Client: The target is a putative acyl carrier protein from Novosphingobium.

Target sequence: MIPNPSPETIDSVIGIVALFTGPRRIDLRASLRDDLGLDDIDRMAIGVELSEAFGSDVRDKEIEDWDTIEDIARTVEAMNRSKAA

Starting binder: SEEEYLRRKAKEYAEMSLEELFKGLKEKQSKVLPEEVVKDLEKAETVDDMFAFVRKYLTVPEKKEILKRAAAEHPELKVILLEFLRKVKEARQ

Predicted structure:
């Protein structure tokens, strides 16, 4: 189980996702598809931007499984912890 | 079935290089893409250009709508586009 994402991770993820939604309030529990109107093309493009921003390839399996902002934040948190180790 | 066809194409595209995928986008899909998109694809030469294309067409609302509509109307375009994005992601690392 991935630990709860830090506030810093959450802010970074929201900043990147906002590139695809435009300016709006983005809640941690927001569904990418149902609440934010983001589809599988958007999810992959978010994966591209996250990989660039964090300097590490976001795994395709993670991207395919994302449903909420929290899911993305957990992926990023795990990536950051893996790099620090 | 169409689903089986698209899965087979996805595997085929996954085995291609970024250059081969990009060529496929320009040559095979140019007939289903708006002229504006084709012009931008034809200008792109480097991985950095391809990354810039991704940013332009997936973070600018009106450009995103253009690309998304074409992908919704043409399932194979969606498949090659997704694999192209994967390869751009990998190539930037």
């Amino acid at each position: 189980m991935i630990p709860n994402p830090s506030p810093e991770t959450i802010d970074s993820v929201i900043g990147i996702v906002a590139l695809f939604t435009g300016p709006r309030r983005i809640d941690l529990r927001a569904s990418l598809r149902d609440d934010l109107g983001l589809d599988d093309i958007d999810r992959m493009a978010i994966g591209v931007e996250l990989s660039e921003a964090f300097g590490s390839d976001v795994r395709d399996k993670e991207i395919e499984d994302w449903d909420t902002i929290e899911d993305i934040a957990r992926t990023v948190e795990a990536m950051n912890r893996s790099k620090a180790a | 079935s169409e689903e089986e066809y698209l899965r087979r194409k996805a595997k085929e595209y996954a085995e291609m290089s970024l250059e081969e995928l990009f060529k496929g986008l320009k040559e095979k899909q140019s007939k289903v893409l708006p002229e504006e998109v084709v012009k931008d694809l034809e200008k792109a030469e480097t991985v950095d250009d391809m990354f810039a294309f991704v940013r332009k067409y997936l973070t600018v609302p009106e450009k995103k709508e253009i690309l998304k509509r074409a992908a919704a109307e043409h399932p194979e375009l969606k498949v090659i586009l997704l694999e192209f994005l994967r390869k751009v992601k990998e190539a930037r690392q």

Consultant: All structures and binding effects discussed here are inferred by computation, not measured.

Client: What does Ala71Val do in the binder?

Consultant: Predicted affinity is essentially unchanged, so the swap is not kept. In helix 5, alanine only grazes the target's Ile41. The larger valine rests against it, but the added hydrophobic contact brings no evident benefit.

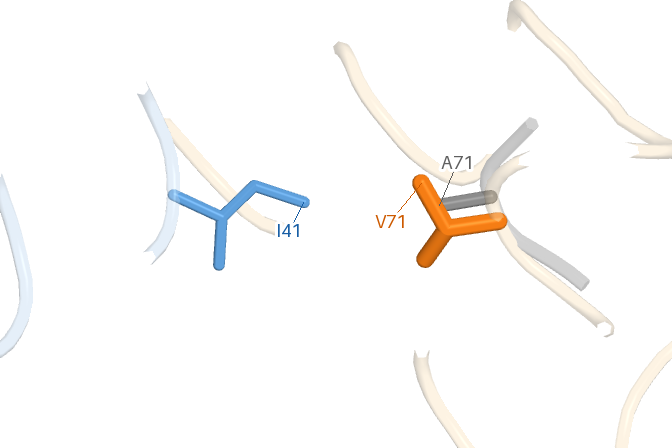
Ala71Val beside the target's Ile41, with the old side chain gray, the new one orange and the target blue. Only one of the repeated predictions is pictured each time, with dashes for its possible hydrogen bonds; the text goes by what most predictions agree on, which may be fewer bonds.

Client: What about Leu85Ile with Gln93Val?

Consultant: The pair is predicted to impair binding and is dropped. Ile85, in helix 6, still meets the target's Met44. At the binder's tip, valine stays close to the target's Ser51 and Ser56 but loses glutamine's hydrogen bonds to their backbones. Either those bonds or leucine's shape could matter.

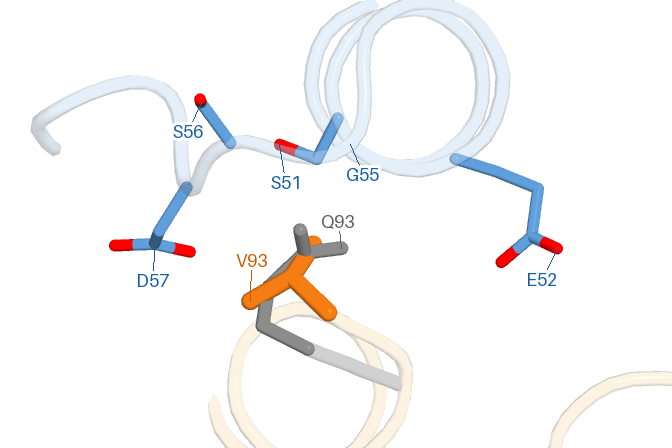
Gln93Val with target residues Ser51, Glu52, Gly55, Ser56 and Asp57.

Client: And Lys64Arg?

Consultant: The calculation shows no real preference, so lysine stays. In helix 5, arginine keeps the hydrogen bond to the backbone of the target's Phe20 and leans on that residue, but gives up the salt bridge to Asp42. Gain and loss may cancel.

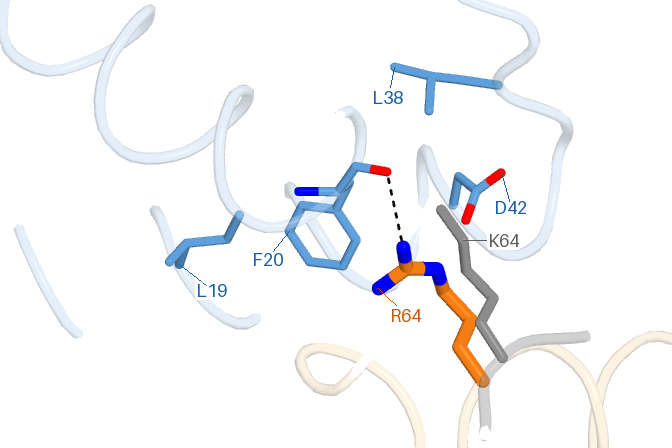
Lys64Arg with target residues Leu19, Phe20, Leu38 and Asp42.

Client: How does Glu90Lys fare?

Consultant: Predicted affinity increases, and this becomes the current lead. The helix 6 glutamate sits near the target's Asp60, negative against negative. Lysine turns that likely repulsion into a salt bridge.

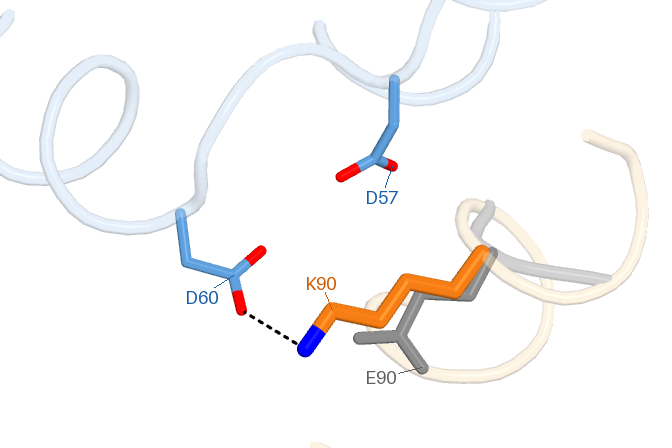
Glu90Lys with the target's Asp57 and Asp60.

Client: What happens with Lys89Tyr?

Consultant: It is strongly disfavored by the calculation and discarded. Lys89, in helix 6, lies along the target's Gly47, Val48, Ser51 and Ile63, forms salt bridges with Asp57 and Asp60, and hydrogen-bonds to the Val58 backbone. A bulky, neutral ring probably cannot do all this, although the variant yields no reliable binding arrangement to inspect.

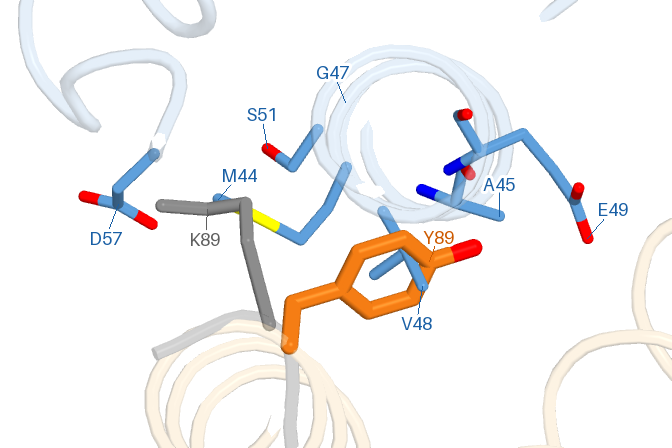
Lys89Tyr laid onto the earlier design's pose, with target residues including Gly47, Val48, Ser51 and Asp57.

Client: Suppose we combine Leu85Ile and Lys90Glu?

Consultant: That variant is predicted to bind more weakly, so the current lead stands. Position 90 loses its salt bridge to the target's Asp60, which could be explanation enough. Ile85 keeps touching Met44, but as in the earlier isoleucine trial, the binder's Thr59 and Leu81 lose contact with the target's Leu19 and Ile41, respectively.

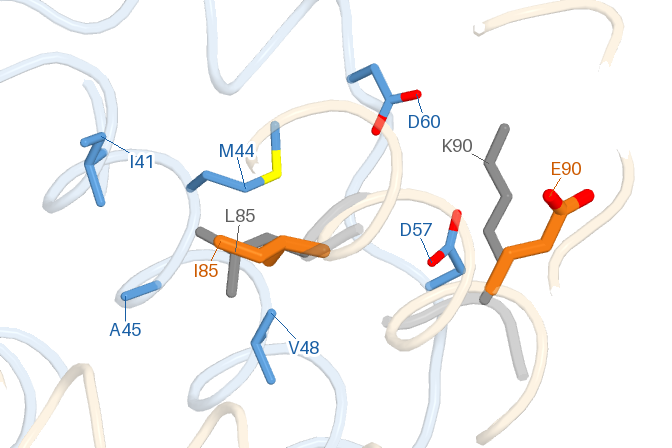
Leu85Ile and Lys90Glu with target residues including Met44, Asp57 and Asp60.

Client: How about Lys64Arg together with Arg92Leu?

Consultant: This is predicted to improve binding, and both swaps enter the current lead. Arg64 holds the salt bridge to the target's Asp42 this time, without the Phe20 hydrogen bond. Leu92, in helix 6, gives up a salt bridge to Glu52 and only brushes it and Val48. Lys64Arg alone was neutral earlier, which hints at leucine or the combination, but the contacts don't explain the gain.

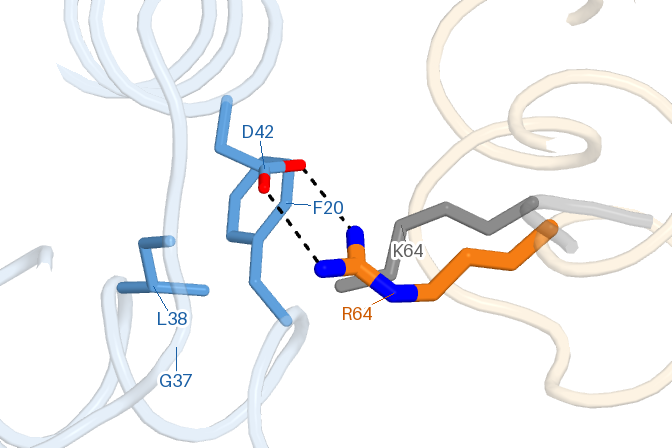
Lys64Arg with target residues Phe20, Gly37, Leu38 and Asp42.

Client: What comes of Leu82Lys and Lys89Ile?

Consultant: Predicted affinity decreases sharply, and neither is kept. Lys82, in helix 6, trades leucine's contact with the target's Ile41 for a salt bridge to Asp40. Ile89 touches Met44 and Val48 but loses lysine's salt bridges and backbone hydrogen bond. Given the tyrosine trial, losing Lys89 is a plausible cause, though Lys82 may contribute.

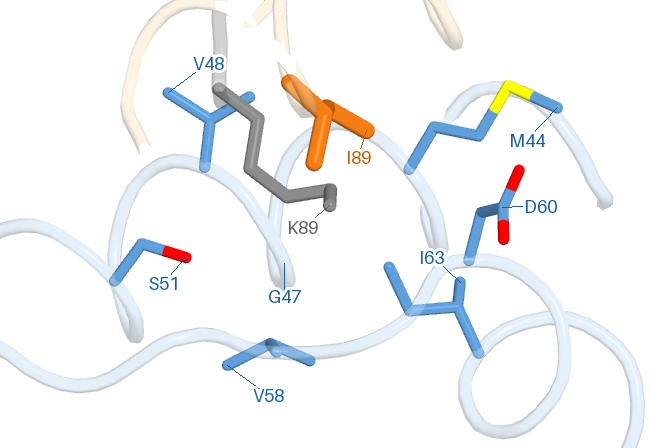
Lys89Ile with target residues including Met44, Val48, Val58 and Asp60.

Client: And Leu82Ile with Lys90Arg?

Consultant: Predicted binding stays about level, so neither is adopted. Ile82 still sits against the target's Asp40 and Ile41, and Arg90 still pairs with Asp60. Each swap preserves the chemistry of its position.

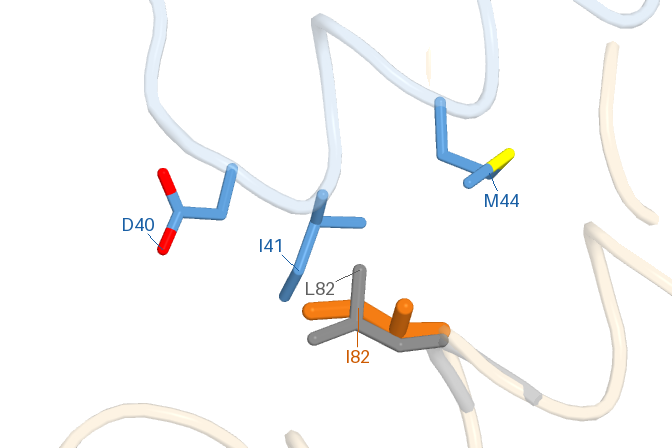
Leu82Ile with the target's Asp40, Ile41 and Met44.

Client: What do Val54Glu and Leu58His do?

Consultant: The calculation disfavors them, and both helix 4 swaps are dropped. Valine hardly reaches the target's Ala45, whereas glutamate brings negative charge close to Glu49. The more polar histidine touches Ala45 but leaves Phe20 and Ile41, the hydrophobic partners of Leu58. Either change could be costly.

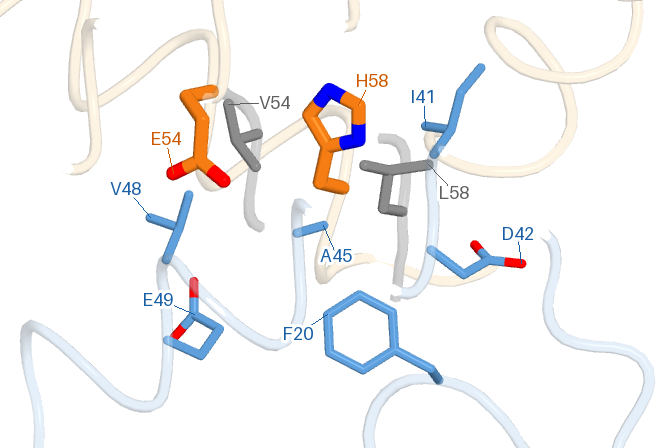
Val54Glu and Leu58His with target residues including Phe20, Ile41, Ala45 and Glu49.

Client: What about Thr59Tyr plus Lys78Arg?

Consultant: The variant is predicted to bind far more weakly and is set aside. Thr59, in helix 4, nestles against the target's Leu19 and Phe20, while tyrosine instead meets Glu49 and hydrogen-bonds to Glu52. Arg78, in helix 6, keeps the Asp40 salt bridge but loses Ile41. The binder's Phe51 also comes away from the target, suggesting that the pair shifts how helix 4 sits.

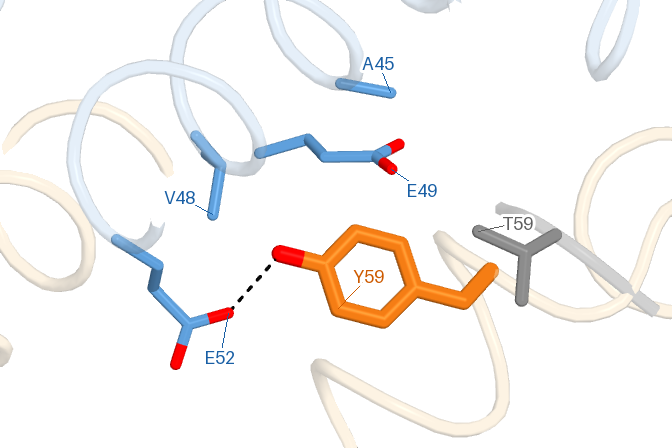
Thr59Tyr, with the old binder laid onto the new pose, beside the target's Ala45, Val48, Glu49 and Glu52.

Client: How do Arg64Ser and Gln93Ser compare?

Consultant: Predicted affinity decreases, so the current lead stays. Ser64 has no lasting contact to replace the salt bridge with the target's Asp42. Ser93 remains beside Ser56 and Asp57 but loses glutamine's backbone hydrogen bonds. Serine may simply be too short at either position.

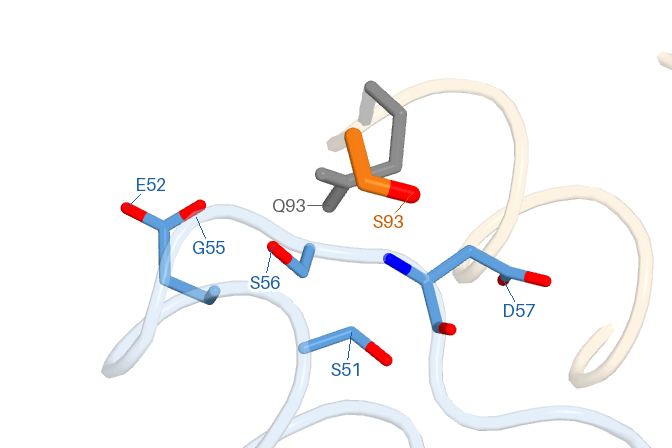
Gln93Ser with target residues Ser51, Glu52, Gly55, Ser56 and Asp57.

Client: And Phe51Lys with Leu85Val?

Consultant: They are predicted to impair binding severely and are not kept. Phe51, in helix 4, covers the target's Val48, Glu49 and Glu52, whereas lysine finds no stable partner despite the nearby acids. Leu85 spans Met44, Ala45 and Val48, but the shorter valine reaches only Met44. The combined loss of hydrophobic cover probably accounts for the result.

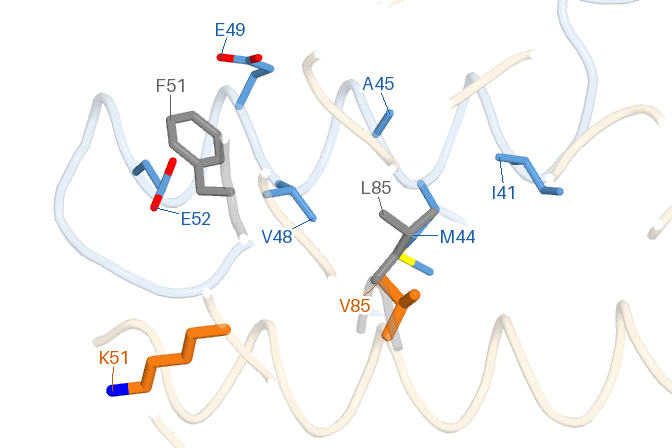
Phe51Lys and Leu85Val with target residues including Met44, Ala45, Val48 and Glu52.

Client: What happens with Arg55Leu and Lys90Glu?

Consultant: The calculation strongly disfavors the pair, which is dropped. Leu55, in helix 4, cannot form arginine's salt bridge with the target's Glu49, and Glu90 again puts like charge beside Asp60. Both make the binder less positive against an acidic surface, and the binder's Phe51 loses contact too.

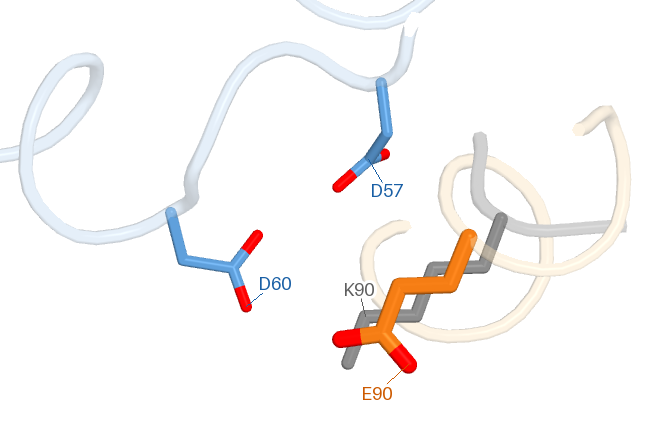
Lys90Glu with the target's Asp57 and Asp60.

Client: What does Phe51Arg do by itself?

Consultant: It is predicted to bind more weakly, so phenylalanine stays. Arginine still touches the target's Val48 and even adds salt bridges to Glu49 and Glu52. Exposed charge pairs compete with water, and they may be worth less here than a hydrophobic ring over Val48.

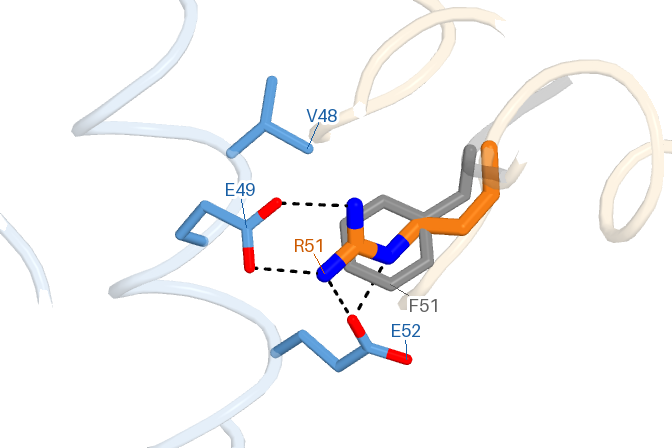
Phe51Arg with the target's Val48, Glu49 and Glu52.

Client: How about Gln29Leu?

Consultant: The swap is favored by the calculation and joins the current lead. Neither residue at this helix 2 position makes sustained contact with the target. Elsewhere, the binder's Arg64 gains a hydrogen bond to the target's Gly37 backbone and Leu92 settles against Ser51, while Phe51 loses Glu49 and Glu52. An indirect effect through the binder's fold is possible, but the contacts leave the cause unclear.

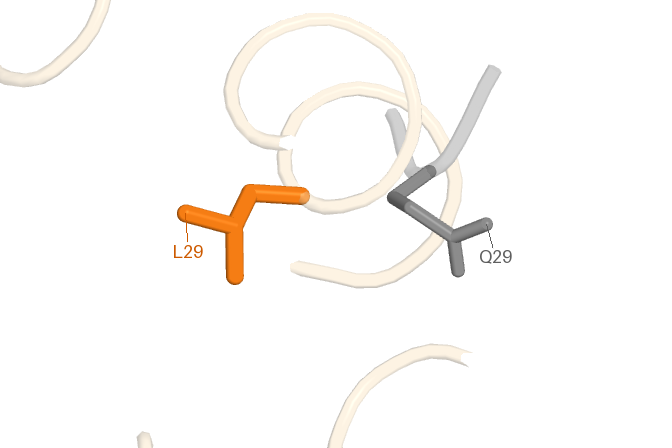
Gln29Leu, with the old binder laid onto the new pose and no target residue near enough to draw.

Client: And Leu92Val?

Consultant: Predicted affinity hardly moves, so leucine stays. Valine lies against the target's Ser51 and Glu52 just as leucine does, suggesting that either aliphatic side chain fits.

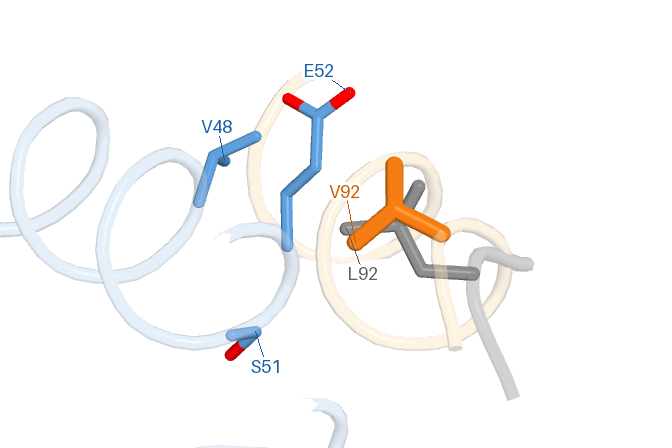
Leu92Val with the target's Val48, Ser51 and Glu52.

Client: Which design is best overall?

Consultant: The one carrying Gln29Leu, Lys64Arg, Glu90Lys and Arg92Leu. It is predicted to bind far more tightly than the start, with a confidently modelled interface.

Final binder: SEEEYLRRKAKEYAEMSLEELFKGLKEKLSKVLPEEVVKDLEKAETVDDMFAFVRKYLTVPEKREILKRAAAEHPELKVILLEFLRKVKKALQ

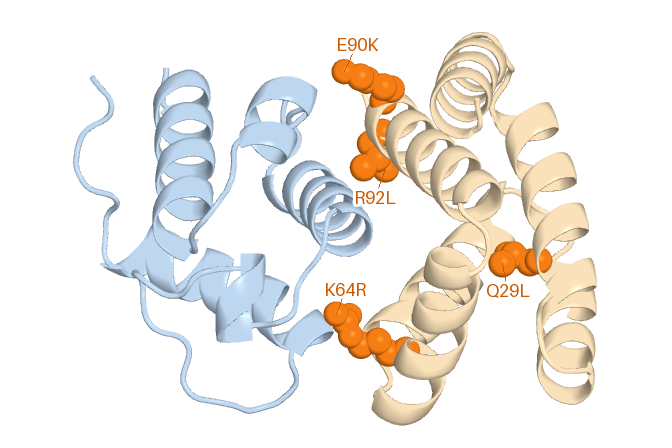
The whole final complex, with the target pale blue, the binder pale orange and the changed side chains as orange spheres.

Client: What does this target want from a binder?

Consultant: The predictions favor a hydrophobic center ringed by positive charge. In the center, the binder's Phe51 covers the target's Val48, Leu58 and Thr59 meet the patch around Phe20, Leu81 and Leu82 meet Ile41, and Leu85 meets Met44 and Ala45.

Around it, they favor basic side chains on the binder: Arg55 for the target's Glu49, Arg64 and Lys68 for Asp42, Lys78 for Asp40, and Arg86 and a lysine or arginine at 90 for Asp60. Lys89 looks especially hard to replace, combining nonpolar contact, salt bridges and a backbone hydrogen bond. At the edge, the calculation accepts leucine or valine at binder position 92, while Gln93 offers hydrogen bonding to the target's backbone. It also favors Leu29, away from the interface.

The predictions argue against acidic residues near the target's Asp60, neutral replacements for the binder's Lys89, and trading Phe51 for a charge. With less certainty, since these swaps came in pairs, they also disfavor acid at binder position 54, a polar residue at 58, bulk at 59, and isoleucine or valine at 85.